A phenylalanine on one helix of the target, ringed by binder side chains, was the most distinctive residue of this site. The target was the CRAL-TRIO domain of mouse alpha-tocopherol transfer protein, and the binder was a 121-residue nanobody.

Target sequence: RPRSILGLLKAGYHGVLRSRDSTGSRVLIYRIAYWDPKVFTAYDVFRVSLITSELIVQEVETQRNGVKAIFDLEGWQVSHAFQITPSVAKKIAAVLTDSFPLKVRGIHLINEPVIFHAVFSMIKPFLTEKIKDRIHLHGNNYKSSMLQHFPDILPREYGGKEFSME

Starting nanobody: EVQLVESGGGVVQPGGSLRLSCAASGFDFDDYNMSWVRQAPGKGPEWVSAISYKSIIIYYADSVKGRFTISRDNSKNTLYLQMNSLRPEDTALYYCAKDTPFAENIEEHISSQGTLVTVSS

Computed backbone of the complex, before any changes:
Amino acid sequence: RPRSILGLLKAGYHGVLRSRDSTGSRVLIYRIAYWDPKVFTAYDVFRVSLITSELIVQEVETQRNGVKAIFDLEGWQVSHAFQITPSVAKKIAAVLTDSFPLKVRGIHLINEPVIFHAVFSMIKPFLTEKIKDRIHLHGNNYKSSMLQHFPDILPREYGGKEFSME
Amino acid sequence: EVQLVESGGGVVQPGGSLRLSCAASGFDFDDYNMSWVRQAPGKGPEWVSAISYKSIIIYYADSVKGRFTISRDNSKNTLYLQMNSLRPEDTALYYCAKDTPFAENIEEHISSQGTLVTVSS
């Protein structure tokens, strides 16, 4: 298991899809199963995202069209839930609203467990209505609805035809 | 300065009950998840229970489920642990902690003297 921020990135916690979606947005994937909250805080995993952001912010099309994020919540445990404090929730909301270097145009949650809904209720009061409208919860049977949003770009493990993210 | 002061420990027979309190000062108590940690003689510390800042999410270690109840009163800046059906293996020094529970580096989250619970006939 990774013990460093760079090790976490290399292990595949976070990835960038090869192709942009139909609106020109860069699509990012985050896999919660690779995040061990006994080792990494929520702030540590935010730093992983900053590394990727510094690379893709150089793309003019990404600056124009922003990003969409997919969060694969398989493996979410109570230990992840306790990473959410008001400070973390406010930082999440700020990143989603206007302070991140790139505009977040959509957020897609898949495999969310029942306990995650309690976590979402703790974050939700800090979100604007605009951002709430960009959040899509797909559940465990996500492949059909995810293909409607990302018809030709998803890796095979997520129901698409692209190469595996391994 | 952050201060956490535990109280309510003592000597009790097996099957007995104790209620621990943790008085918090020097920070906005409502903004933090809180937890109880214990350290038995000759053993490393372990996370016992945790409660989120709105009391919506609660965790108990398997060894204490059904016997211990964590609660908090944000108006009094106080964390509680009601311990029922106590067993000799519950004997430990009990600490409250603010910050992320479950961290591998538990000792970095202990900043108090704790309160001693002894369960013995």

All structures and outcomes here came from computation, not from experiment. Numbering runs sequentially along each chain and follows no antibody scheme.

That phenylalanine, target F82, initially lay against binder N33, A50, I57, Y59, P101 and F102. Each variant was made from the incumbent, the best design so far, and compared with it.

## Variant 1: A50→W

Binder A50, which rested against target F82, became tryptophan. Basically, A50→W pushed predicted binding sharply downward. No reliable pose emerged, plausibly because an indole could not fit where a methyl group had met F82.

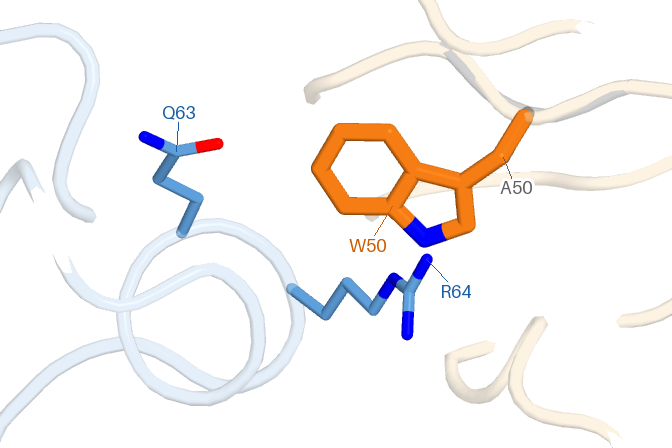
A50→W near target Q63 and R64, with the old binder overlaid on the new pose, the old side chain gray, the new one orange and target residues blue. Dashes in these pictures mark polar contacts in a single prediction; a bond that most other predictions lack is treated as absent in the text.

## Variant 2: A50→Y

The same alanine beside target F82 was changed to tyrosine. The predicted affinity conferred by A50→Y trailed the incumbent's by a wide margin. The binder again lacked a trustworthy placement, suggesting that even a single ring was too bulky here.

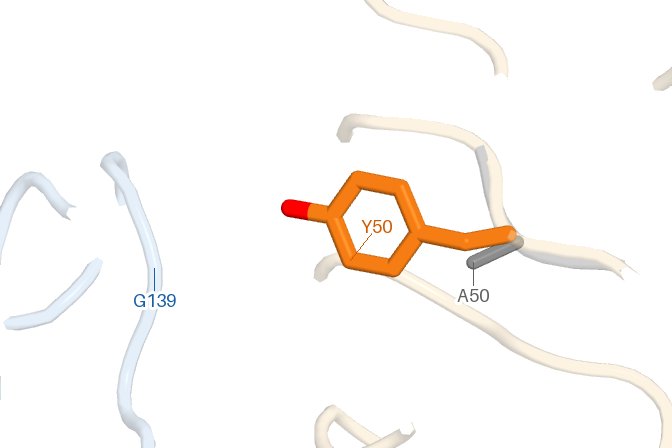
A50→Y near target G139, with the old binder overlaid on the new pose.

## Variant 3: S52→I and T100→R

Binder S52 had only grazed target F82 and M122, and binder T100 had grazed target Q83. With S52→I and T100→R, the complex was expected to form far less readily. No dependable pose was found, and those faint original contacts did not explain why.

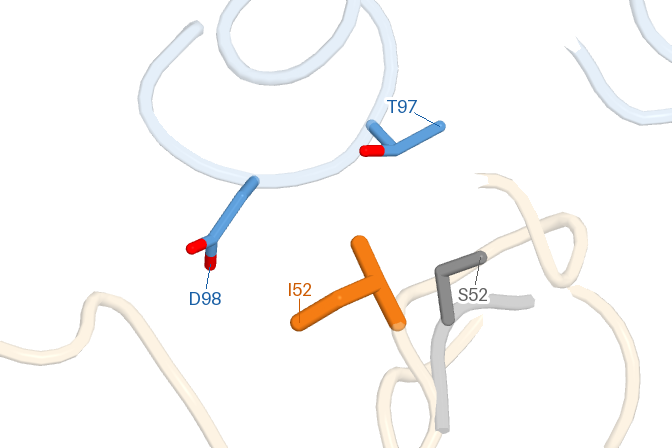
S52→I near target T97 and D98, with the old binder overlaid on the new pose.

## Variant 4: N33→S and I57→V

Binder N33 had leaned on target F82 and hydrogen-bonded to the backbone of F82 and I84, while binder I57 had covered target A81, F82, A118, V119 and M122. N33→S with I57→V yielded a binder predicted to grip far less firmly than the incumbent. Its placement was uncertain. Shortening both side chains may have cost hydrogen bonds and nonpolar contact, though neither mutation was tested alone.

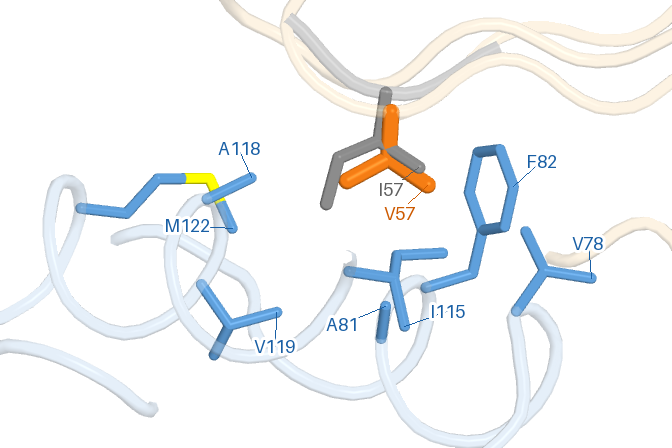
I57→V among target V78, A81, F82, I115, A118, V119 and M122.

## Variant 5: A50→W and I58→S

Binder A50 had sat against target F82, which binder I58 only brushed. Carrying A50→W and I58→S, the binder formed a modelled interaction much weaker than the incumbent's. There was no credible pose, and since A50→W had done the same alone, its bulk was probably explanation enough.

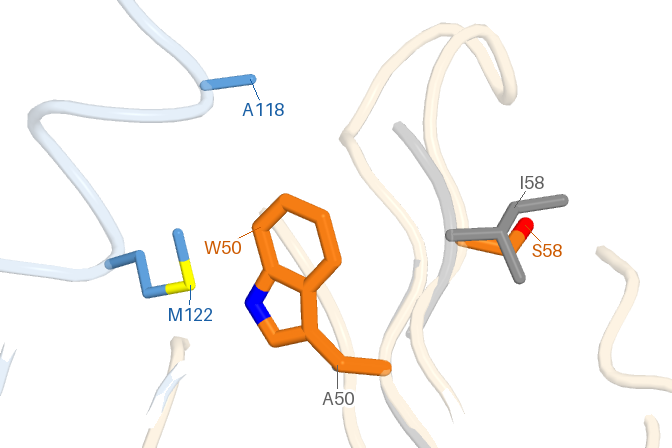
A50→W and I58→S with target A118 and M122, the old binder overlaid on the new pose.

## Variant 6: F102→L and E104→D

Binder F102 had lain across target V78, S79 and F82. Binder E104 had formed a salt bridge with target R3, touched target K38 and shared a backbone hydrogen bond with it, and sat near the like charge of target D36. Basically, F102→L with E104→D drove computed binding steeply downward. No convincing pose remained. Losing the aromatic face, shortening the acid's reach, or both could have been responsible.

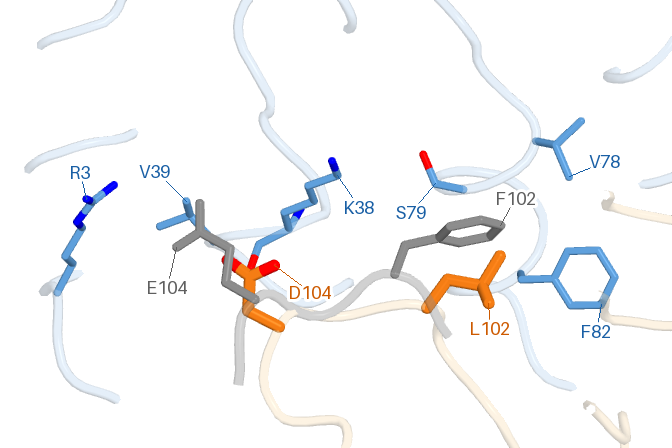
F102→L and E104→D with target R3, K38, V39, V78, S79 and F82.

## Variant 7: N33→A and E104→D

Binder N33 had bonded to the backbone of target F82 and I84, and binder E104 had engaged target R3 and K38. The predicted affinity conferred by N33→A and E104→D fell far short of the incumbent's. The binder could not be placed reliably. Alanine has no amide to make N33's hydrogen bonds, a plausible cause, although E104→D may have contributed.

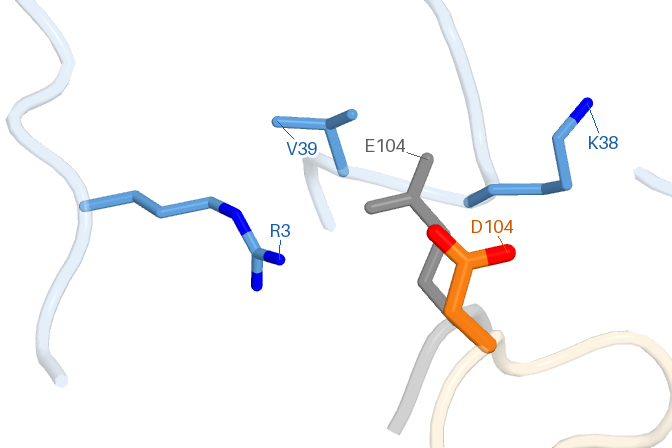
E104→D with target R3, K38 and V39.

## Variant 8: Y53→F and K54→S

Binder Y53 had contacted target T85, P86 and M122 and hydrogen-bonded to the M122 backbone, while binder K54 had skimmed target P125. With Y53→F and K54→S, the complex was predicted to form far more readily, and this variant replaced the start as incumbent.

F53 lost the hydrogen bond but kept those neighbours and added target I84. S54 hardly reached target M122, which binder I56 now pressed against. A plain phenyl ring may have suited this largely nonpolar patch, or removing the long, charged lysine may have let the loop settle.

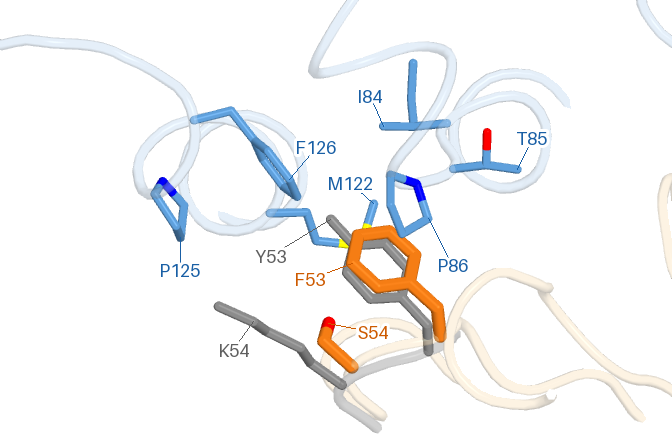
Y53→F and K54→S with target I84, T85, P86, M122, P125 and F126.

## Variant 9: F53→Y and I57→L

In the incumbent, binder F53 met target I84, T85, P86 and M122, and binder I57 met target F82, A118, V119 and M122. F53→Y with I57→L gave a binder expected to grip about as firmly, so neither was kept.

Y53 regained its hydrogen bond and lost I84, while L57 touched target A81, F82, I115 and M122. The tolerance for tyrosine hinted that K54→S had mattered in the previous variant, unless leucine was offsetting a cost here.

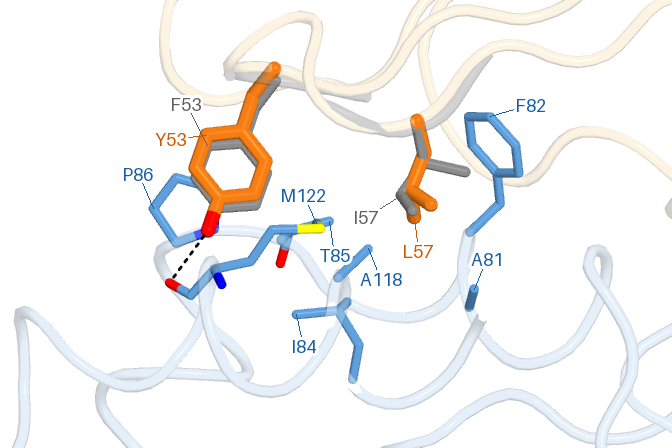
I57→L and F53→Y with target A81, F82, I84, T85, P86, A118 and M122.

## Variant 10: F53→I and E104→F

Binder F53 had occupied the patch between target P86 and M122, and binder E104 had held target R3 and K38. Carrying F53→I and E104→F, the binder made a far weaker predicted interaction than the incumbent. No reliable pose was obtained. Branched isoleucine may have been a poor substitute for a flat ring, or phenylalanine a poor match for charged surroundings.

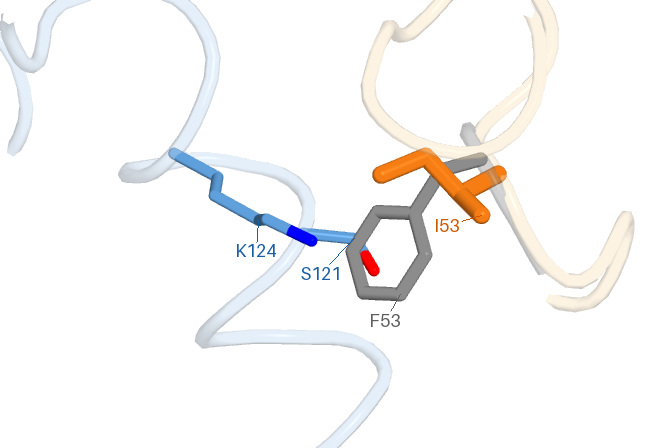
F53→I near target S121 and K124, with the old binder overlaid on the new pose.

## Variant 11: T100→R and E104→Q

Binder T100 had scarcely reached target Q83, and binder E104 had paired with target R3 while lying near target D36 and K38. Basically, T100→R with E104→Q nudged predicted binding slightly upward, and both were carried forward.

R100 hydrogen-bonded to the backbone of target P37 and K38 and rested on target T41, whereas Q104 only brushed target K38 and V39. The new bonds, perhaps with relief of the repulsion from D36, may have just outweighed the lost salt bridge.

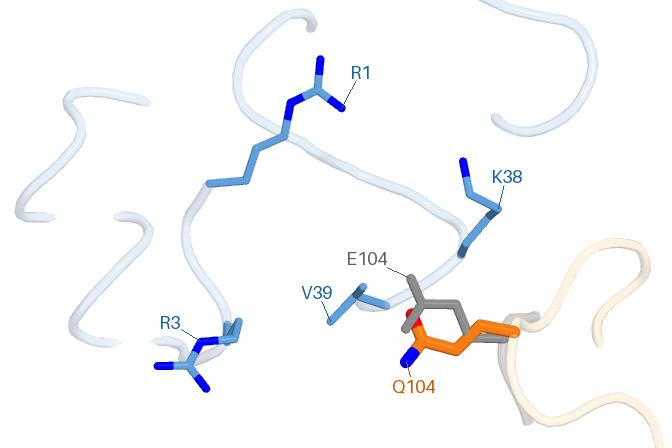
E104→Q with target R1, R3, K38 and V39.

## Variant 12: R100→I and Q104→L

Binder R100 had engaged target P37, K38 and T41, and binder Q104 had lightly touched target K38 and V39. The computed affinity conferred by R100→I and Q104→L trailed the incumbent's.

I100 merely grazed target F82 and Q83, and L104 lay against target K38. Binder I57 and F102 picked up target I115 and V78, respectively, but the added nonpolar contact apparently did not make up for the lost polar groups.

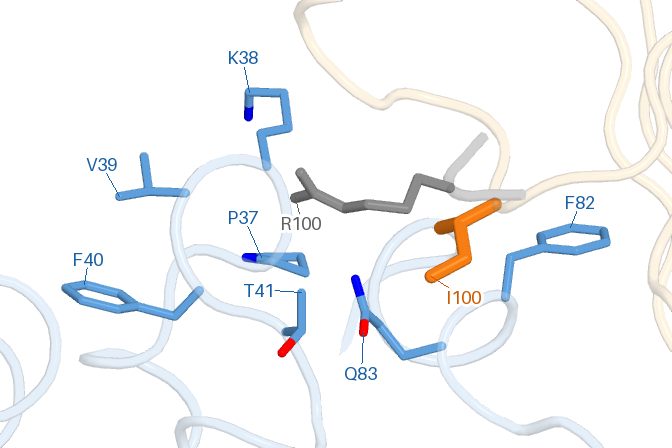
R100→I with target P37, K38, T41, F82 and Q83.

## Variant 13: I56→L

Binder I56, which sat on target A118 and M122, became leucine. After I56→L, the complex was predicted to form about as readily, and the incumbent stayed. L56 kept M122 but lost A118, while binder I57 gained target I115 and binder F102 gained target V78. These small hydrophobic trades probably cancelled out.

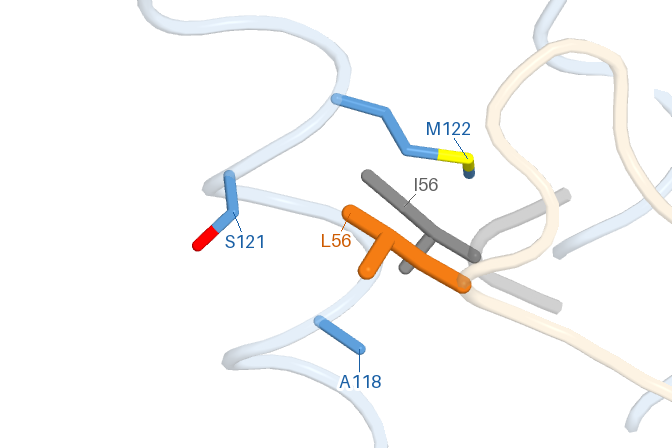
I56→L with target A118, S121 and M122.

## Variant 14: S52→I

Binder S52, by now in contact with target M122, became isoleucine. S52→I yielded a binder predicted to grip slightly more firmly, making it the incumbent. I52 spanned target F82 and M122, although binder I57 lost M122, which may have limited the gain.

S52→I and T100→R had fared very poorly together in variant 3, without Y53→F, K54→S and E104→Q. Their effect therefore seemed to depend on the surrounding sequence.

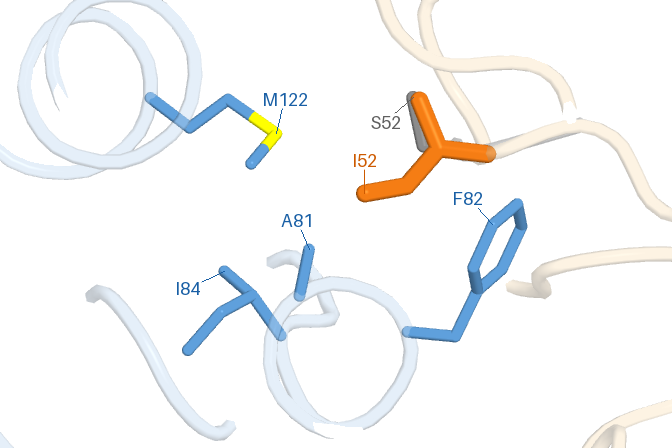
S52→I with target A81, F82, I84 and M122.

## Variant 15: A50→L and Q104→W

Binder A50 still abutted target F82, and binder Q104 now hydrogen-bonded to target R3 and, backbone to backbone, to target K38. Carrying A50→L and Q104→W, the binder formed a modelled interaction far weaker than the incumbent's. It had no dependable pose. Crowding at position 50 would fit the other enlargements there, but W104 could also have been at fault.

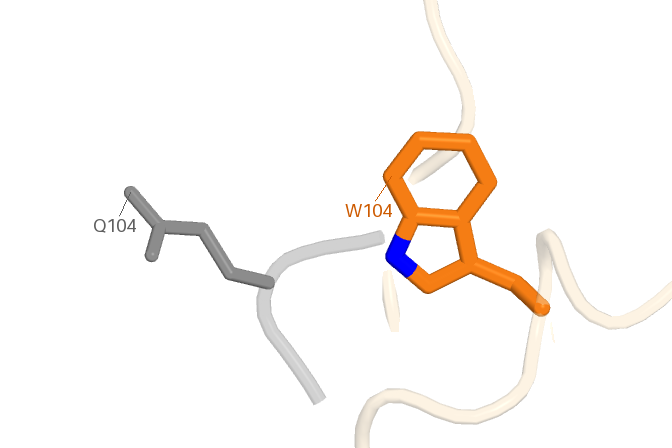
Q104→W, with the old binder overlaid on the new pose.

## What the target wanted

The best design was variant 14, carrying S52→I, Y53→F, K54→S, T100→R and E104→Q. Its predicted binding was far better than the start's, with a confidently modelled interface.

Final sequence: EVQLVESGGGVVQPGGSLRLSCAASGFDFDDYNMSWVRQAPGKGPEWVSAIIFSSIIIYYADSVKGRFTISRDNSKNTLYLQMNSLRPEDTALYYCAKDRPFAQNIEEHISSQGTLVTVSS

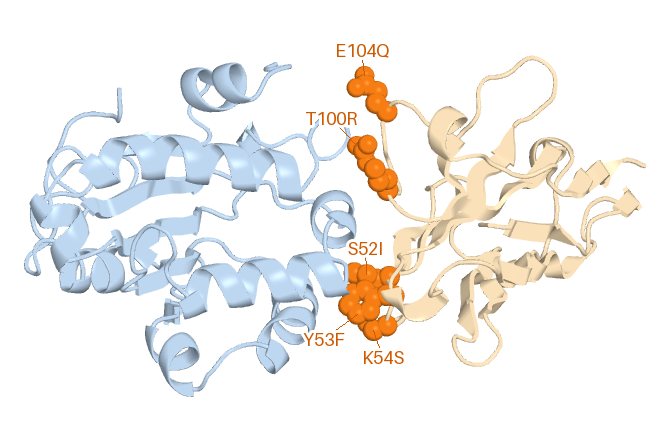
The whole final complex, with the target pale blue, the binder pale orange and side chains that differ from the start as orange spheres.

The predictions favored a snug, mostly nonpolar collar around target F82, built from binder A50, I52, I57, Y59, P101 and F102, with the N33 amide bonding to the target backbone. Around target P86, A118 and M122, they favored an aromatic ring at binder position 53, accompanied by serine at 54, and aliphatic side chains at 52, 56 and 57. At the polar edge they leaned slightly toward arginine at 100 with glutamine at 104, which ended up contacting target T41 and target R3 and K38, respectively.

The clearest thing to avoid was bulk at binder position 50. The predictions also disfavored shortening N33, replacing the rings at 53 or 102 with aliphatic side chains, and putting aspartate or a hydrophobic residue at 104, though each of these was only tested alongside another mutation.